Side-chain swaps in a minibinder against a bacterial DUF4157 protein

The starting design is a 74-residue minibinder that lays two helices across a bacterial DUF4157 domain-containing protein, of which the sequence here may be a single domain.

Target: MTLRNAGKYLWALPNTLLGLCFVPPALLSGGKVEQVQGVLEVHGPAINRLLKGVPLVGGASAMTIGHVVIGRDAETLKRCREHEQVHVRQYEKWGPLFIPAYFLSSAAQWAKGGDAYSDNRFEREATRKSQT

Starting design: MSEKEERKENLKIVLEFLENEEKNADKAFADFVEEYKNSKDKDPEGFKAMSAFYAFQSYLVDKAKKIVRELIKQ

Modelled complex:
């Protein structure tokens, strides 16, 4: 493993700690957690409200932050699991830079007349790879 | 199961997750140290930065584990 590759495996952890900030409101609102394939999946009424407020058509169904995935409910988390696992690998690769890179990709697509979400390179990758 | 017991079970899952994250981070850093020792062109400033980054993250994970353990006891 190269020096850069070892650094990549450490990169996801700051975002994972950020993602864990969603656990208290999830559990206090009556939600639950589950560990699946090294990822902590989190849902609950407070999380459902947060995701519905995301500025997308109909809000977001799930969101990945490091090794934490938040979702509207358990069924939605199961449905989105493969897609969100691709985002987990993206966080491991990009570390703290993933969130800036994601928004830069969305901004570039918007500036070119594309869709900020569906044309985003990270979303396209997640869609392609979630079919395997 | 009561709401208190459900909360405890969820908190135990979070603690297990944190323990797994800690193990994976410790392994990754150990591999990083070994790669640095064997590298042809050493970067001592980069090594110092990564070591400080790892140390701070380990501190935060340790604090998170302690908080979760205390919550489980309630």
């Amino acid at each position: 493993m190269t020096l850069r590759n070892a650094g990549k495996y450490l990169w996801a952890l700051p975002n994972t700690l950020l993602g864990l900030c969603f656990v208290p409101p999830a559990l206090l609102s009556g939600g639950k957690v589950e560990q699946v394939q090294g990822v902590l999946e989190v849902h609950g009424p407070a999380i459902n409200r947060l995701l519905k407020g995301v500025p997308l058509v109909g809000g977001a169904s799930a969101m990945t932050i490091g090794h934490v995935v938040i979702g509207r409910d358990a069924e939605t988390l199961k449905r989105c699991r493969e897609h969100e696992q691709v985002h987990v690998r993206q966080y491991e690769k990009w570390g703290p830079l993933f969130i800036p890179a994601y928004f830069l990709s969305s901004a570039a697509q918007w500036a070119k007349g594309g869709d900020a979400y569906s044309d985003n390179r990270f979303e396209r990758e997640a869609t392609r790879k979630s079919q395997t | 199961m009561s709401e208190k017991e459900e909360r405890k079970e969820n908190l135990k899952i979070v603690l297990e997750f944190l323990e797994n994250e800690e193990k994976n981070a410790d392994k990754a850093f150990a591999d990083f140290v070994e790669e640095y020792k064997n590298s042809k062109d050493k970067d001592p400033e980069g090594f110092k930065a990564m070591s400080a980054f790892y140390a701070f993250q380990s501190y935060l994970v340790d604090k998170a584990k302690k908080i979760v353990r205390e919550l489980i006891k309630q």

The binder's first helix makes most of the contact. Its Asn10, Ile13 and Val14 gather around Val33 on a target strand, its Phe17 sits between the target's strands and a helix, and its Ala28 and Phe29 reach target Leu10. The second helix brings Met50, Phe53, Gln57 and Leu60 against a mostly nonpolar, helical stretch of the target running from Leu10 to Leu17. All the structures and binding changes here are computed, and none is measured.

The first mutant takes binder Phe17 to Ser and is predicted to weaken binding greatly. The phenyl ring lies among target Thr16, Leu20, Gln35, Val39, Leu40, His67 and Val68, and with serine the binder can no longer be placed reliably. A small hydroxyl side chain probably leaves this largely hydrophobic pocket empty.

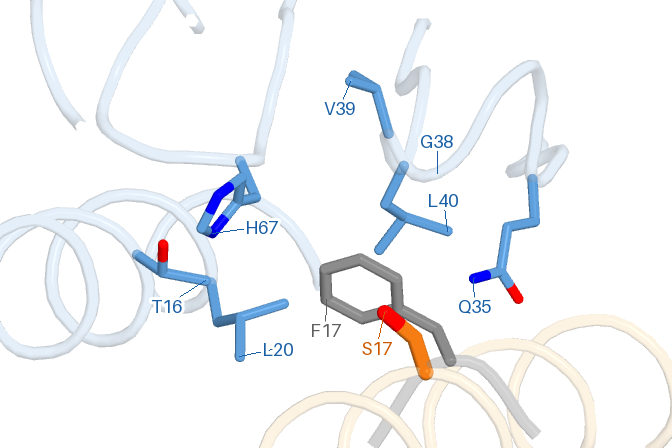
Binder Phe17 to Ser, with the old side chain in gray, the new one in orange and target residues, including Leu20, Val39 and Leu40, in blue. In every panel, a dashed line is a polar contact in that particular model; the text follows the consensus of the predictions, so the two can differ.

Changing binder Phe17 to Lys also brings a large predicted weakening. Again no dependable pose emerges. Lysine has the length that serine lacks, but it would presumably have to bury a charge where the ring meets nonpolar side chains.

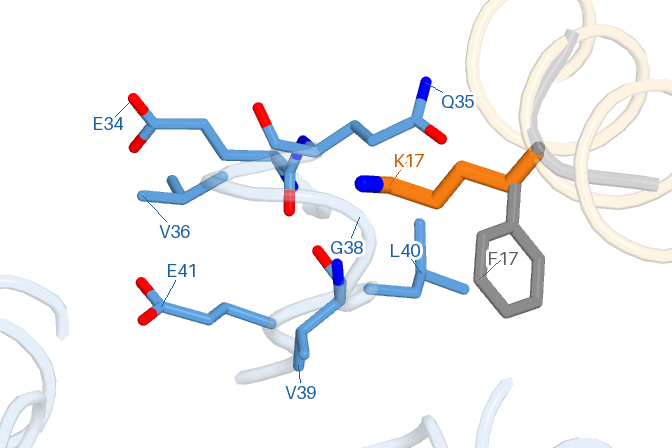
Binder Phe17 to Lys, laid onto the earlier design's pose, near target Gln35, Val39 and Leu40.

With binder Phe17 to Asn, binding is again predicted to weaken sharply, and the docking is uncertain. A neutral amide evidently cannot stand in for the ring either. The likely requirement is hydrophobic bulk, although these polar replacements cannot tell us whether it must be aromatic.

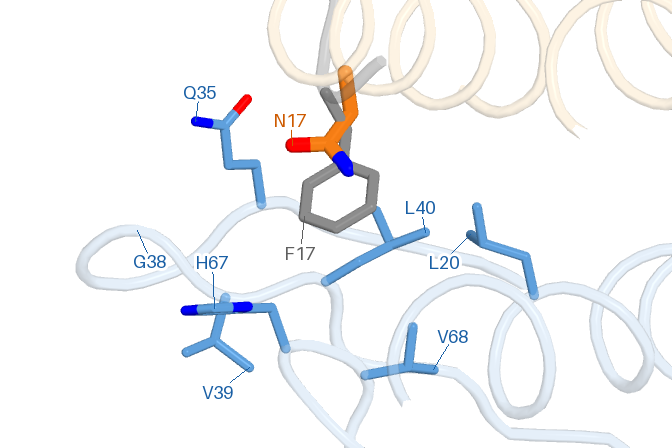
Binder Phe17 to Asn among target Leu20, Leu40, His67 and Val68.

One turn earlier, swapping binder Ile13 to Tyr is predicted to weaken binding severely. Isoleucine rests against Val33 and Glu34 of the target strand, whereas the mutant has no trustworthy placement. The long, rigid phenol may simply not fit where helix and strand come close.

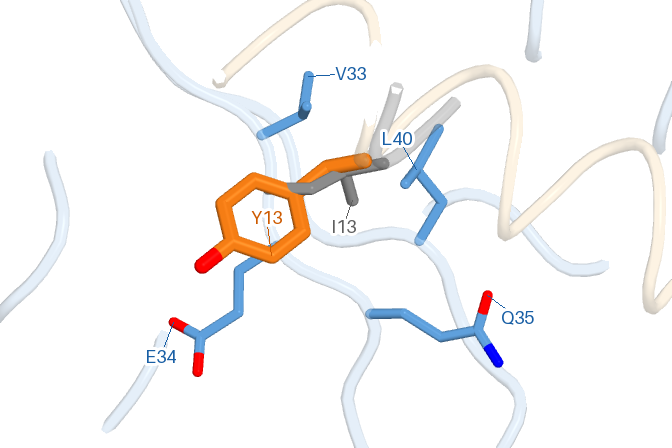
Binder Ile13 to Tyr beside target Val33, Glu34, Gln35 and Leu40.

Binder Glu6 to Tyr leaves predicted binding about the same. The glutamate, near the start of the first helix, only grazes target Lys32, while the tyrosine lies against target Gly31 and hydrogen-bonds to its backbone. At the rim of an interface, such a bond may be worth little more than the one to water that it replaces.

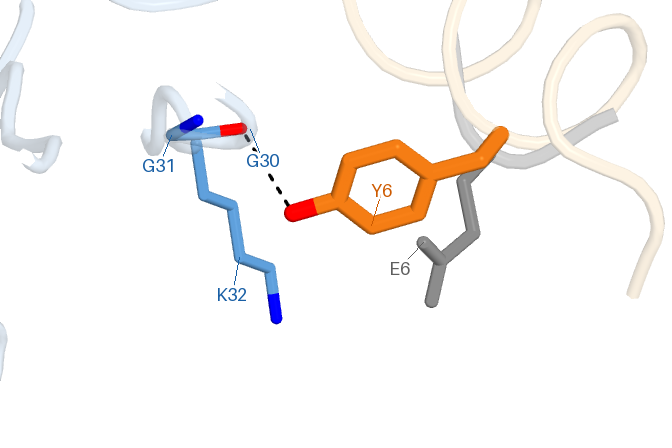
Binder Glu6 to Tyr near target Gly30, Gly31 and Lys32.

Lengthening binder Asn20 to Gln makes no appreciable difference to predicted binding. The side chain loses its hydrogen bond to target Gln35, which instead bonds to the backbone of binder Phe17. One polar contact may be compensating for the other.

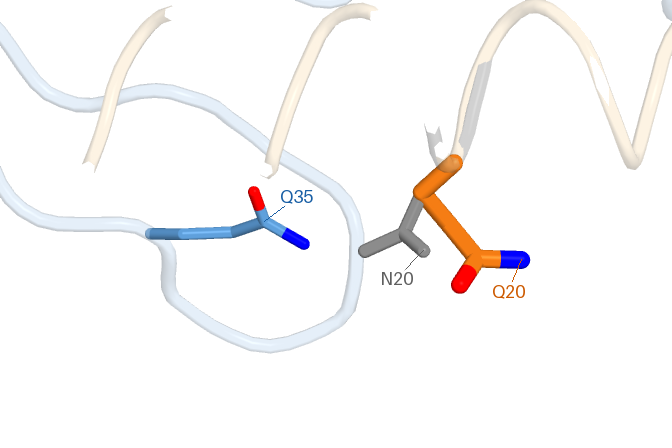
Binder Asn20 to Gln next to target Gln35.

At the far end of the first helix, binder Glu35 to Tyr is predicted to be roughly neutral. Glutamate touches target Met1, and tyrosine just brushes target Leu3. Binder Phe32 also comes away from target Leu3 and Ala6, which suggests that this end of the interface bears little load.

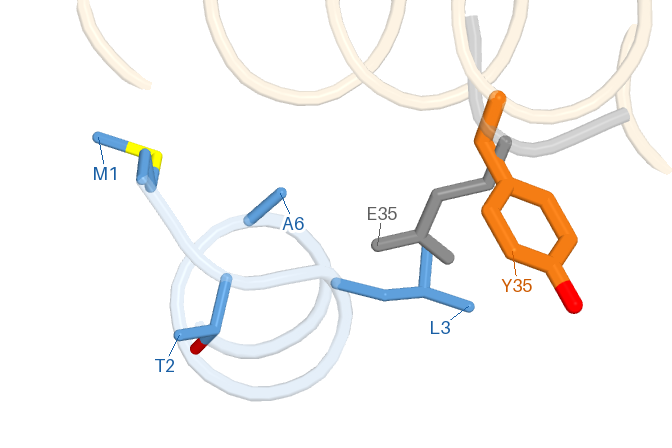
Binder Glu35 to Tyr with target Met1, Thr2, Leu3 and Ala6.

Predicted binding holds steady when binder Phe29 goes to Leu. The ring reaches target Leu10, while the smaller leucine makes no lasting contact with the target. Unlike Phe17, this phenylalanine seems to contribute little.

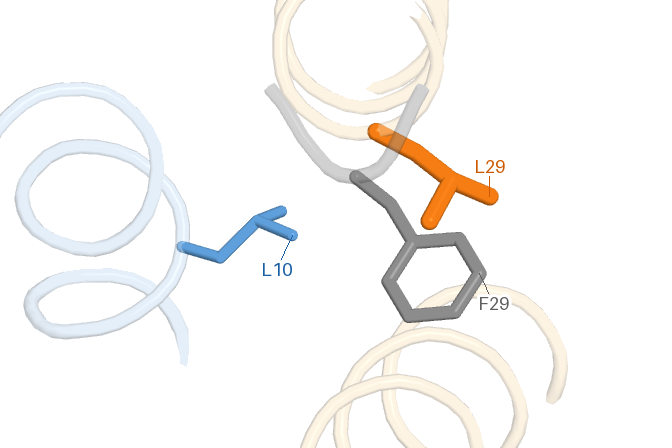
Binder Phe29 to Leu beside target Leu10.

The swap of binder Asp31 to Glu likewise leaves modelled binding essentially unchanged. Both acids merely skim target Ala6, so the extra methylene has little to work with. No swap has been kept, and the starting design is still the best design so far.

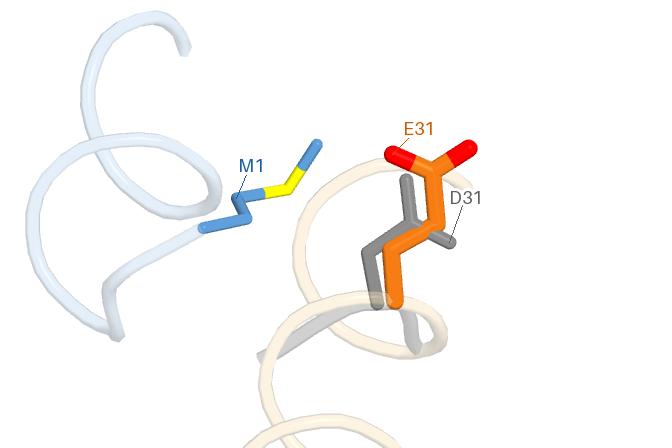
Binder Asp31 to Glu with target Met1.

Binder Lys27 to Gln is predicted to strengthen binding. Neither side chain holds a steady contact with the target, and the only other change is that binder Phe32 leaves target Ala6, so the contacts do not explain the gain. Removing a positive charge near the interface might help, but that is a guess. Gln27 is carried forward.

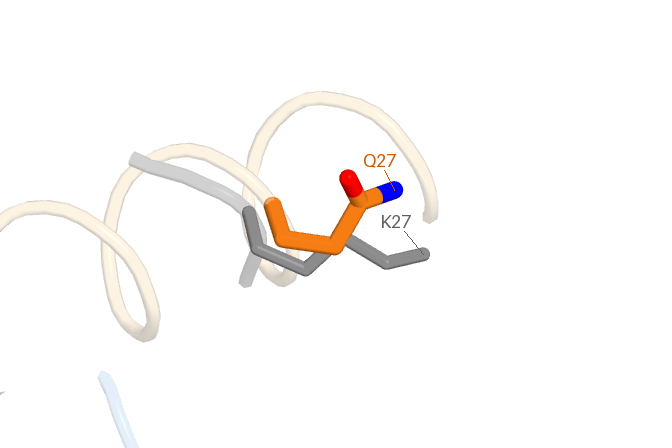
Binder Lys27 to Gln, with no target residue close enough to draw.

On that background, taking binder Asn20 to Phe strengthens predicted binding further. The hydrogen bond to target Gln35 gives way to a ring lying against target Met1, Tyr9 and Gly38, and binder Gln27 now meets target Ala6. In exchange, binder Phe17 loses touch with target Val68, binder Leu18 eases off target Leu20, and binder Glu21 loses its hydrogen bond to target His67. Since glutamine at position 20 made no difference earlier, the benefit plausibly comes from covering nonpolar surface. The mutant with Phe20 and Gln27 becomes the best design so far.

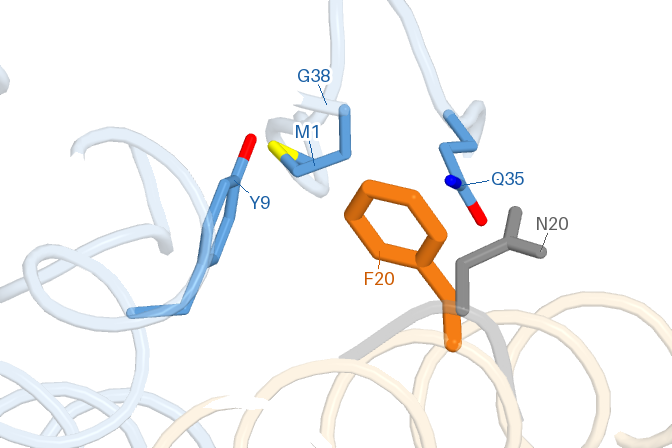
Binder Asn20 to Phe among target Met1, Tyr9, Gln35 and Gly38.

On the second helix, binder Phe53 to Ile is predicted to weaken binding greatly. The ring spans target Leu10, Trp11 and Pro14, and isoleucine keeps hold of none of them. The first helix shifts its contacts too, with Phe20 leaving target Tyr9 and Gln27 leaving target Ala6. Hydrophobicity alone seems insufficient without the ring's reach and flat face.

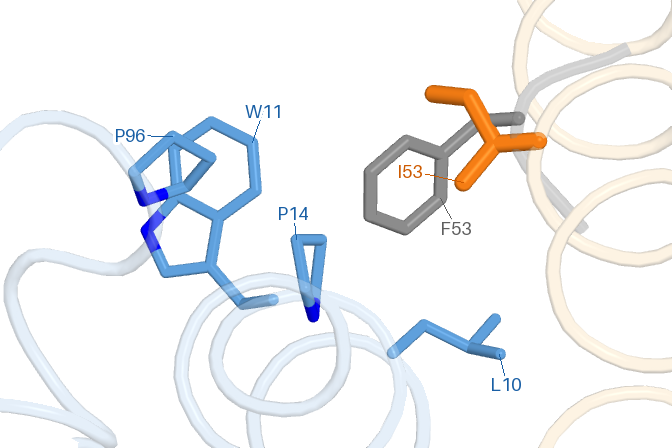
Binder Phe53 to Ile facing target Leu10, Trp11, Pro14 and Pro96.

A large predicted weakening also follows from binder Phe53 to Glu. Glutamate makes only a glancing contact with target Pro14, and the same contacts of binder Phe20 and Gln27 disappear, along with a salt bridge between binder Glu6 and target Lys32. Like isoleucine it lacks the ring, and its charge probably suits this greasy patch poorly. Phe53 stays.

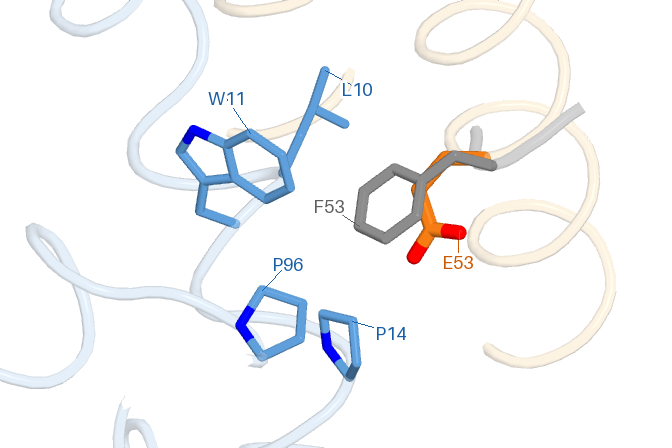
Binder Phe53 to Glu with target Leu10, Trp11, Pro14 and Pro96.

Back on the first helix, binder Ala25 to Tyr is predicted to weaken binding, though less drastically. Alanine already touches target Leu10, and tyrosine keeps that contact while adding target Leu13. The contacts alone do not account for the loss; the ring may crowd a place where a methyl group fits comfortably.

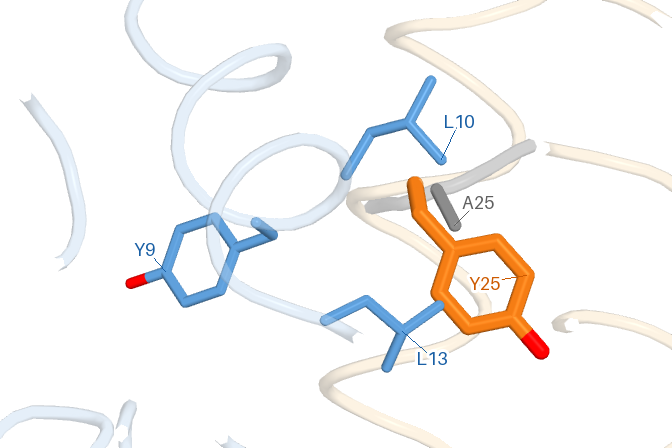
Binder Ala25 to Tyr near target Tyr9, Leu10 and Leu13.

Swapping binder Leu18 to Met weakens predicted binding by a wide margin. Methionine actually sits more fully against target Leu20 than leucine does, but binder Phe20, Gln27 and Ala28 part from target Tyr9, Ala6 and Leu10, respectively. The longer side chain may nudge the helix, gaining locally at a greater cost farther along. Leu18 is retained.

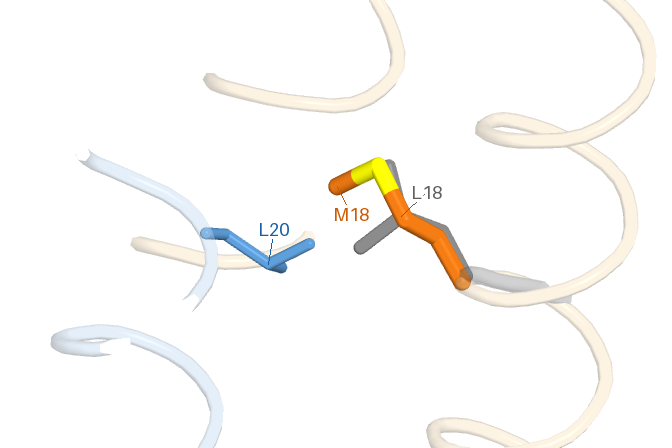
Binder Leu18 to Met beside target Leu20.

Binder Glu21 to Asn is predicted to strengthen binding, and the swap is kept. In the best design so far, the glutamate lies against target Tyr9, Leu13 and Thr16 without its original hydrogen bond to His67. Asparagine touches only target Leu13, and binder Phe20 gives up target Gly38. With less contact overall, the likely benefit is relief from holding an unpartnered charge against a fairly nonpolar surface.

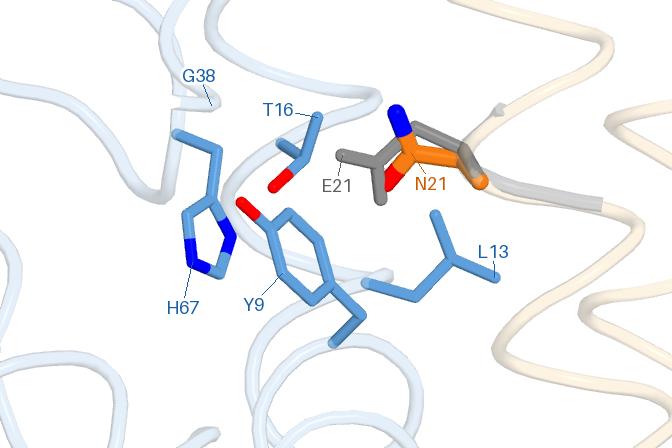
Binder Glu21 to Asn with target Tyr9, Leu13, Thr16 and His67.

The best design overall combines Lys27 to Gln, Asn20 to Phe and Glu21 to Asn. It is predicted to bind much more strongly than the starting design, and its interface is modelled with confidence.

Final design: MSEKEERKENLKIVLEFLEFNEKNADQAFADFVEEYKNSKDKDPEGFKAMSAFYAFQSYLVDKAKKIVRELIKQ

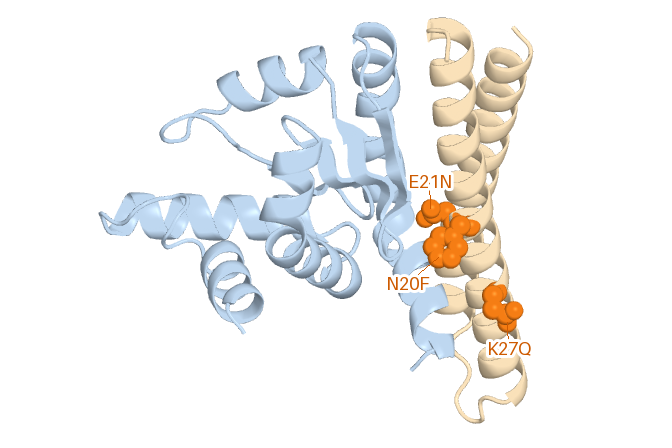
The final complex, with the target in pale blue, the binder in pale orange and the side chains that differ from the start as orange spheres.

Against this target, the predictions favor a hydrophobic anchor on each binder helix: Phe17 in the pocket around target Leu20, Val39 and Leu40, and Phe53 across target Leu10, Trp11, Pro14 and Pro96. They also favor an aromatic ring at binder position 20 against target Tyr9, and neutral amides in place of the charges at 21 and 27. Binder Asn10, Gln57 and Leu60 contact the target in both the starting and final designs, but their importance is untested. The peripheral binder positions 6, 29, 31 and 35 tolerate the swaps tried without gaining from them.

The predictions argue against polar or charged side chains at either anchor, and against trading the ring at 53 for a shorter, branched one. Elsewhere on the first helix they prefer Ile13 and Ala25 to tyrosine and Leu18 to methionine, so added local contact is a poor guide unless the rest of the helix still sits comfortably on the target.